# Nanobody substitutions against a leotiomyceta racemase

The target is an Asp/Glu/Hydantoin racemase from leotiomyceta.

Target sequence: MAQALQSLPPLGFIAIEVDIHRPPGDPYNERTWLFPLIREMAEGSKVSQVVTSSSYDSTFIDRFVDAGLRLAARGCVGIITSCGFLALAQAELPIPIATSSLAQLPSILPLLPPGKSVGVLTYDESRLGSQHLVSFVPEQALSKIVIRGVPPDGHLRGTIGKSTPYVHADIEAELVAVAKTFVANRPDIRILVLECTNMPPFSEAIFRALGGKIPVYDVCTMGQWFYSGLVRPTPVHWHG

Starting nanobody, numbered sequentially along the chain: EVQLVESGGGLVQAGGSLRLSCVASGITVETAFLAWYRQPPGNERDWVATIYRRYKVYADSVKGRFTVSRDNAKNTLYLQMNSLEPEDTATYYCWDHENNIWGQGTLVTVSS

Predicted starting complex, target first:
């Protein structure tokens, strides 16, 4: 019916069985995006297997490839996920995959003034180190990147671990405080990347709390950028 | 150019079997991302099955009953449909992902 406009093609999301609250801002939530989102489950994968496993065997990757092929078959133009191992699946899929907000680092690093750094705020800093970052940037760039985790006994970890209910104001106050302390301890930070997919609902509060002067990147900025190359119509208002 | 022609549809009783064919020209079935879709009467097209490289993936509603395959020498995609149910009644289409080309469809009617 709408001959002048077409519905936007969907982005695909590969999901694992997870029982946590995922408000707008989380890549799983279709309301996060300005385009349609279709989800497929990676069959046989559970949160405990992914979180506690460093598995990279072919059987594990094949389950994600299967989900990605179902998304491609359903008309998705690309795939987004929060699991970094899915980069290994790219060779088997007919559409591109974006696996992490950290994929923005190669484009962010050139924006830094000399002697300045990118701050990366993550869930658990003991689980994100140089061996993970070298998948995105050359080893020489690691000195420009600093990592900080959220408190292990805090609201965000308690909510994900199901020891406390999800209360937006409590998590917001915690993340704002963590971000302010991080920047105060490292005043050379000029750009912040929120690596954890549960953080984007709080990105505006963090941005404002840091004075509106430190750019904040997250999975939402990555996903919008990624999608913008997958669907390239000339804007209608350019034609007049 | 690229053309896809489906055949093999017809009337079958519940519990029966049918084999659909999709003959391709203008593409190489061996390397293409090809899928079967179906459109039940009065409904939108639903994905059914896909074959790509060494992978075969299926919609949950047909898993275990339908099998997708190809014959590279004949440049033909197949859908083997077993244990058919009245809910499988639809027009079946093959689809080429890269070129976004559909066949004309073949009707399958499953009687109870």
């Amino acid at each position: 019916m709408a001959q002048a406009l077409q519905s936007l093609p969907p982005l695909g999301f590969i999901a694992i069985e997870v029982d946590i609250h995922r408000p707008p801002g989380d890549p799983y939530n279709e309301r996060t995006w300005l385009f349609p989102l279709i989800r497929e489950m990676a069959e046989g994968s559970k949160v405990s297997q992914v979180v506690t496993s460093s598995s990279y065997d072919s059987t594990f990757i094949d389950r994600f490839v299967d989900a990605g092929l179902r998304l491609a078959a359903r008309g998705c133009v690309g795939i987004i996920t929060s699991c970094g191992f899915l980069a290994l699946a790219q060779a088997e899929l007919p559409i591109p995959i974006a696996t992490s907000s950290l994929a923005q680092l190669p484009s962010i690093l050139p924006l830094l003034p000399p002697g300045k750094s990118v701050g990366v705020l993550t869930y658990d800093e003991s689980r994100l180190g140089s061996q993970h970052l070298v998948s995105f940037v050359p080893e020489q760039a690691l000195s420009k990147i600093v990592i900080r985790g959220v408190p292990p006994d805090g609201h965000l970890r308690g909510t994900i671990g199901k020891s406390t209910p999800y209360v937006h104001a409590d998590i917001e106050a915690e993340l704002v405080a963590v971000a302010k302390t991080f920047v105060a301890n490292r005043p050379d930070i000029r750009i912040l990347v929120l690596e954890c997919t549960n953080m984007p609902p709080f990105s505006e509060a963090i941005f404002r709390a840091l004075g509106g002067k430190i750019p904040v990147y997250d999975v939402c900025t990555m996903g919008q950028w990624f999608y913008s190359g997958l669907v390239r119509p000339t804007p209608v208002h350019w034609h007049g | 150019e690229v053309q896809l022609v489906e055949s093999g549809g017809g009337l079958v009783q519940a519990g029966g079997s049918l084999r659909l064919s999709c003959v391709a020209s203008g593409i190489t079935v061996e390397t293409a991302f090809l899928a079967w879709y179906r459109q039940p009467p009065g409904n939108e097209r639903d994905w059914v099955a896909t074959i790509y490289r060494r992978y075969k993936v299926y919609a949950d509603s047909v898993k275990g009953r339908f099998t997708v395959s190809r014959d590279n020498a004949k440049n033909t995609l197949y859908l083997q449909m077993n244990s058919l149910e009245p809910e499988d009644t639809a027009t079946y289409y093959c689809w080429d992902h890269e070129n976004n080309i559909w066949g004309q469809g073949t009707l399958v009617t499953v009687s109870s």

All structures and binding outcomes here are computed, not measured.

## 1. Position 52

The first candidate has leucine in place of Tyr52, a CDR2 residue that rests against the target's Leu69, Leu93 and Pro94. The modelled interface deteriorates sharply, so the starting design remains the parent. No reliable binding mode emerges, suggesting that leucine, though hydrophobic, cannot replace a broad ring on this nonpolar patch.

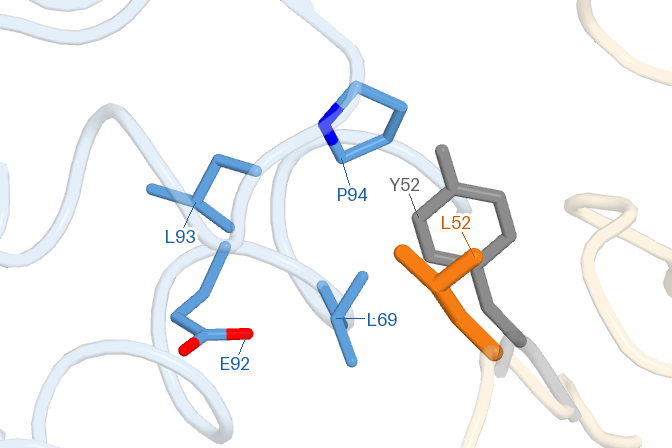
Leucine in place of Tyr52 near target Leu69, Leu93 and Pro94, with the old side chain gray, the new one orange and target residues blue. Only one of the repeated predictions is pictured each time, with dashes for its possible hydrogen bonds; the discussion ignores those that don't recur across predictions.

## 2. Position 33

In the parent's CDR1, Phe33 lies against target Leu69, Ala72, Ala73 and Pro94. With alanine in its place, the candidate is expected to be a much weaker binder and is dropped. Its position on the target is uncertain, probably because a methyl group leaves most of the ring's space empty.

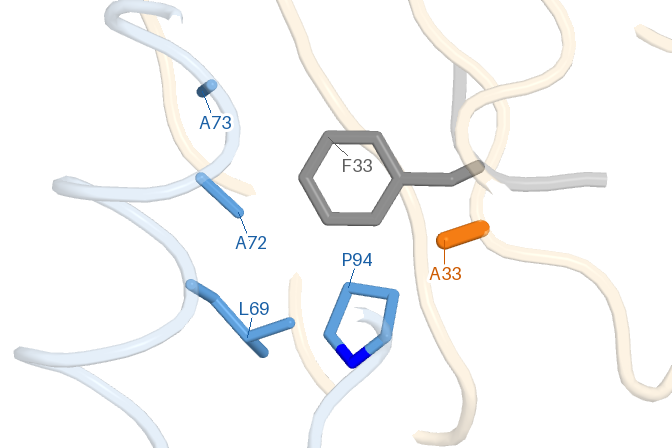
Alanine in place of Phe33, shown with target Leu69, Ala72, Ala73 and Pro94.

## 3. Positions 33 and 53

Threonine in place of Phe33 is combined with glycine in place of Arg53. The phenylalanine covers the nonpolar patch around target Leu69, while the CDR2 arginine forms a salt bridge with target Glu92 and a hydrogen bond to the backbone of Ala91. The calculation strongly disfavors the pair, and the parent stays. No dependable complex is predicted, and either the lost ring or the lost charge could be responsible.

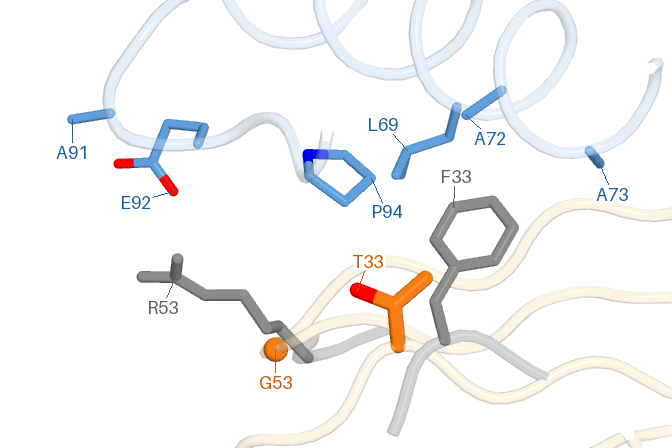
Threonine in place of Phe33 and glycine in place of Arg53, with target Leu69, Ala91, Glu92 and Pro94.

## 4. Positions 33 and 55

This candidate carries valine in place of Phe33, the ring beside target Ala72 and Pro94, and lysine in place of Tyr55. That CDR2 tyrosine hydrogen-bonds to target Asp62 and also contacts Val65, Leu69 and Glu92. Predicted binding is far weaker, and neither substitution is kept. The nanobody cannot be placed with confidence. Removing both aromatic rings may cost more than lysine could recover from nearby acids, but the effects cannot be separated.

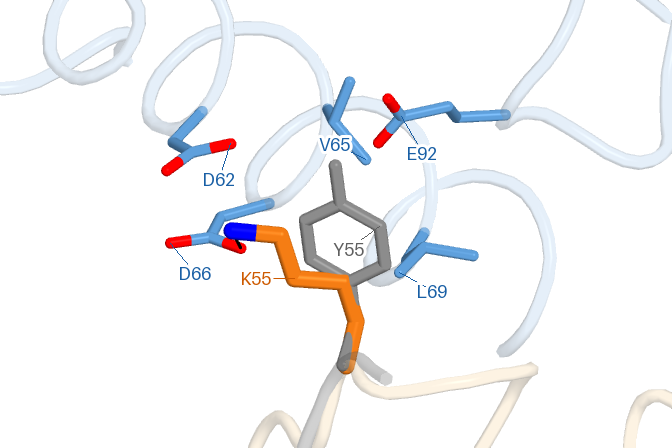
Lysine in place of Tyr55, with target Asp62, Val65, Leu69 and Glu92.

## 5. Position 55

Asparagine in place of Tyr55 alone alters the residue spanning target Asp62, Val65, Leu69 and Glu92. The modelled interface deteriorates, and the tyrosine stays. Of those contacts, asparagine retains only Leu69. The short, polar side chain probably covers too little of this surface.

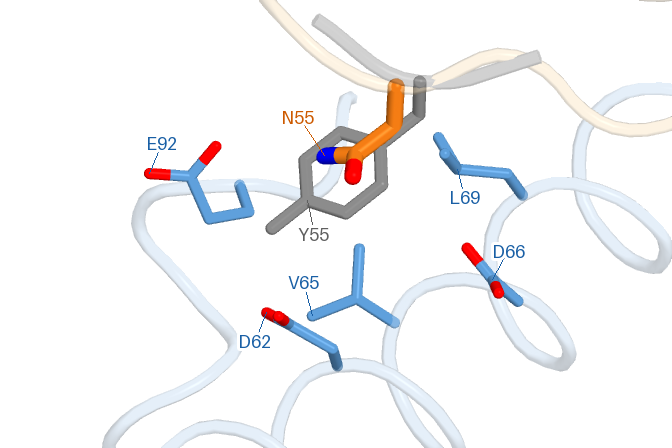
Asparagine in place of Tyr55, with target Asp62, Val65, Leu69 and Glu92.

## 6. Position 53

Tyrosine in place of Arg53 exchanges the side chain that engages the target's Glu92 and Ala91 backbone. This candidate is strongly disfavored by the calculation and is set aside. The model finds no convincing arrangement for the complex, plausibly because a neutral ring cannot reproduce arginine's charge pairing and hydrogen-bond geometry.

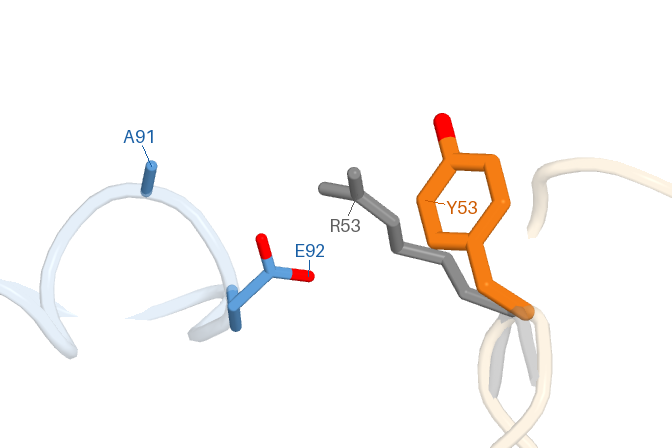
Tyrosine in place of Arg53, beside target Ala91 and Glu92.

## 7. Position 57

Here the nanobody has leucine in place of Val57, a CDR2 residue nestled against target Asp66, Leu69 and Arg70. A much weaker binder is expected, so the parent is unchanged. No trustworthy contacts are available to explain this, although the longer side chain may crowd the target helix.

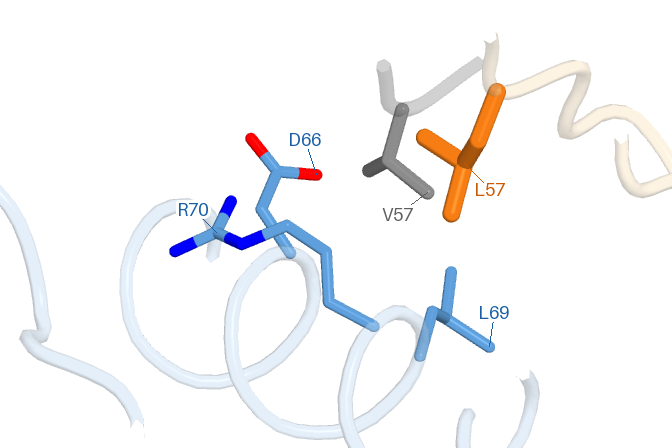
Leucine in place of Val57, with target Asp66, Leu69 and Arg70.

## 8. Positions 55 and 97

Phenylalanine in place of Tyr55 accompanies leucine in place of His97. The tyrosine hydrogen-bonds to target Asp62 and lies across Val65, Leu69 and Glu92, while the CDR3 histidine touches target Pro94. The modelled interface improves, and this candidate becomes the parent.

The nanobody's Phe55 keeps the ring contacts without the hydrogen bond, and its Leu97 meets target Ala72. Taken with the asparagine result, this suggests that the ring matters more than the hydroxyl at position 55. Leucine may also suit its nonpolar surroundings better than histidine, but neither substitution can be credited alone.

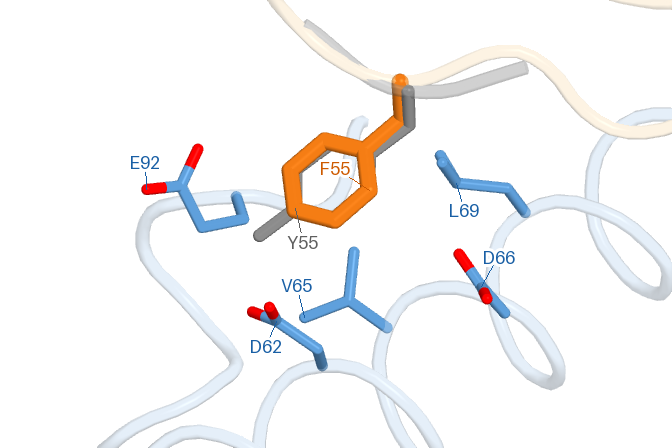
Phenylalanine in place of Tyr55, with target Asp62, Val65, Leu69 and Glu92.

## 9. Positions 33 and 55

The parent's Phe33 contacts target Leu69, Ala72, Ala73 and Pro94, and its Phe55 contacts Asp62, Val65, Leu69 and Glu92. The candidate has tryptophan in place of Phe33 and serine in place of Phe55. It is heavily disfavored by the calculation and goes no further. The binding mode is unresolved, which could reflect excess bulk at position 33, the missing ring at 55, or both.

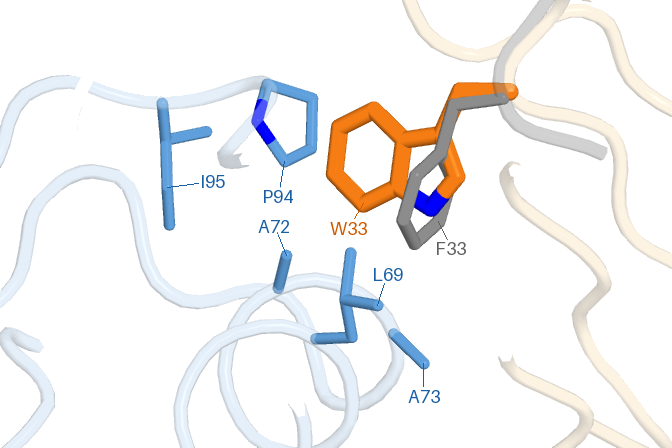
Tryptophan in place of Phe33, with target Leu69, Ala72, Ala73 and Pro94.

## 10. Position 53

Tryptophan in place of Arg53 changes the partner of target Glu92 and the Ala91 backbone. The candidate is expected to be a weaker binder, and arginine is retained. The indole makes no lasting contact with the target. As with tyrosine, aromatic bulk seems a poor substitute for a positive charge beside this acid.

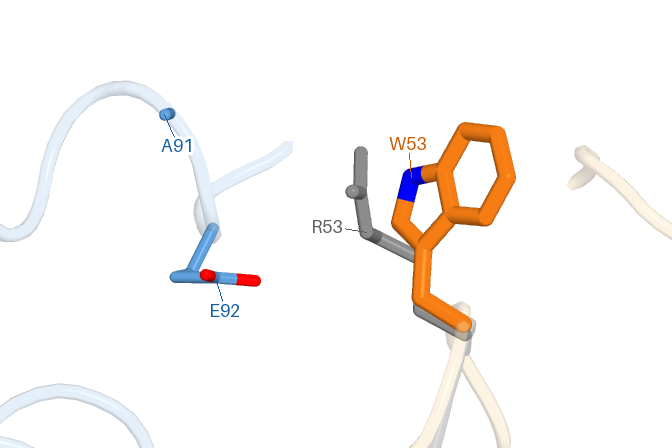
Tryptophan in place of Arg53, near target Ala91 and Glu92.

## 11. Position 98

In CDR3, phenylalanine in place of Glu98 replaces a residue with no persistent target contact. The calculation favors this candidate, making it the new parent. The ring settles against target Pro94, and the nanobody's Thr50 regains a contact with target Ala73 seen in the starting design. Aromatic rings stack well on proline, so the gain probably comes from extending the nonpolar interface.

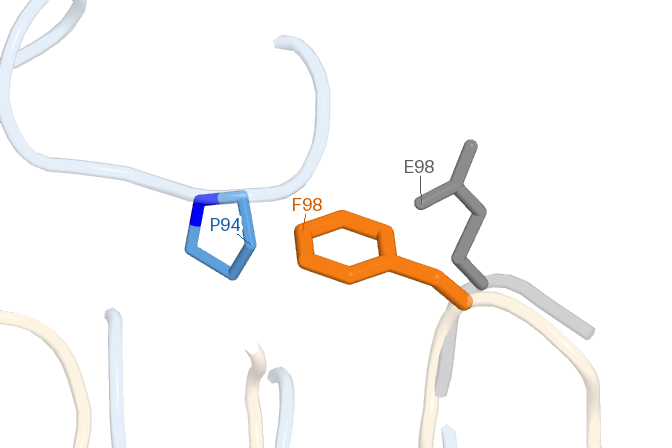
Phenylalanine in place of Glu98, beside target Pro94.

## 12. Position 50

The parent's Thr50, in CDR2, sits against target Ala73. With alanine in place of Thr50, the nanobody is expected to be a stronger binder, and the substitution is carried forward. The new alanine only grazes Ala73. Elsewhere, the nanobody's Leu97 gains contact with target Pro94, while its Phe55 loses contact with target Glu92. A smaller side chain may let the surfaces settle differently, though these contacts do not clearly explain the gain.

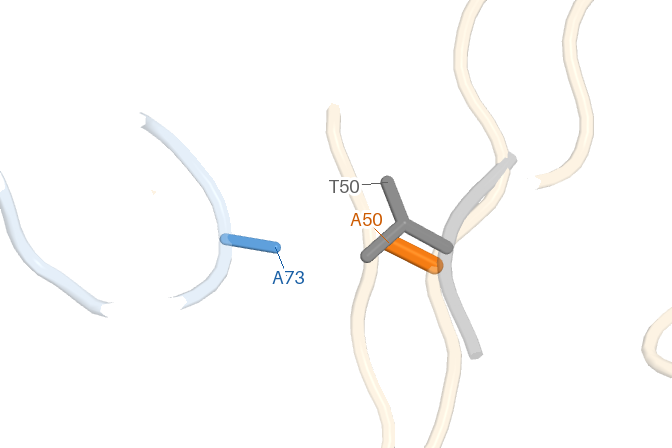
Alanine in place of Thr50, beside target Ala73.

## 13. Position 54

Lysine in place of Arg54 alters a CDR2 residue that, in the current parent, forms salt bridges with target Asp62 and Glu92. The modelled interface is essentially unchanged in quality, and the parent is kept. Lysine pairs with Asp62 only, suggesting that the additional bridge to Glu92 contributes little from this position.

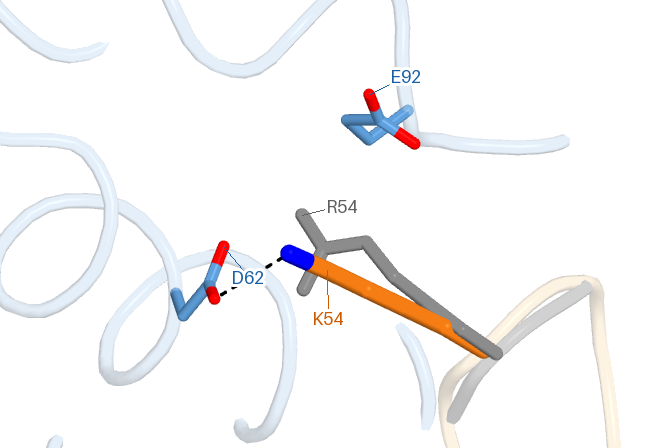
Lysine in place of Arg54, with target Asp62 and Glu92.

## 14. Positions 33 and 53

Tryptophan in place of Phe33 is paired with tyrosine in place of Arg53. The parent's ring touches target Leu69, Ala72, Ala73 and Pro94, and its arginine engages target Ala91 and Glu92. The modelled interface deteriorates greatly, so the parent stands.

Tryptophan keeps only Ala72 and Pro94, tyrosine finds no stable partner, and the nanobody's Leu97 loses target Ala72. The indole may fit poorly, but tyrosine at position 53 was already strongly disfavored alone in an earlier parent and could account for the decline.

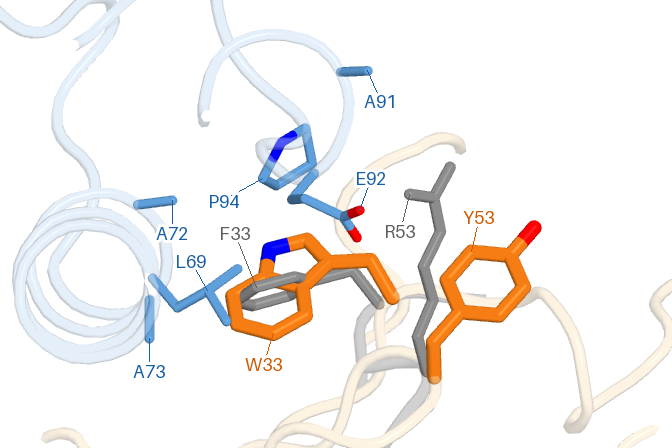
Tryptophan in place of Phe33 and tyrosine in place of Arg53, with target Leu69, Ala72, Ala73, Ala91, Glu92 and Pro94.

## Final design

Candidate 12 is the best overall, with alanine in place of Thr50, phenylalanine in place of Tyr55, leucine in place of His97 and phenylalanine in place of Glu98. Its interface is confidently modelled, and it is expected to be a much stronger binder than the starting nanobody.

Final sequence: EVQLVESGGGLVQAGGSLRLSCVASGITVETAFLAWYRQPPGNERDWVAAIYRRFKVYADSVKGRFTVSRDNAKNTLYLQMNSLEPEDTATYYCWDLFNNIWGQGTLVTVSS

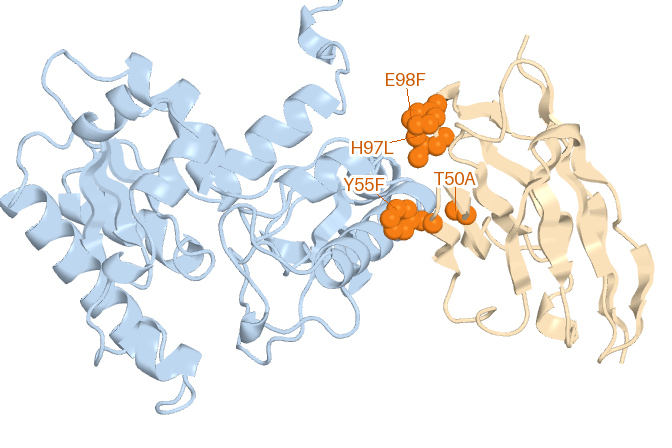
The whole final complex, with the target pale blue, the nanobody pale orange and side chains that differ from the start as orange spheres.

## What the predictions favor

The predictions favor close nonpolar coverage of the target's helical Leu69, Ala72 and Ala73 and the neighboring loop residue Pro94. On the nanobody, Phe33 and Tyr52 cover this center, an aromatic ring at 55 extends toward target Val65, and compact Val57 fits beside target Arg70. Hydrophobic Leu97 and Phe98 add contacts around target Pro94, and alanine is preferred to threonine at 50. The nanobody's Tyr37, Trp47 and Trp95 also meet target Ala73, but their importance is untested.

At the acidic edge, the calculation favors the nanobody's Arg53 opposite target Glu92 and the Ala91 backbone, and accepts arginine or lysine at 54 opposite target Asp62. It argues against aromatic residues at 53, leucine at 52 or 57, and a small polar residue at 55. Every candidate lacking Phe33 is disfavored, although only alanine was tested there alone.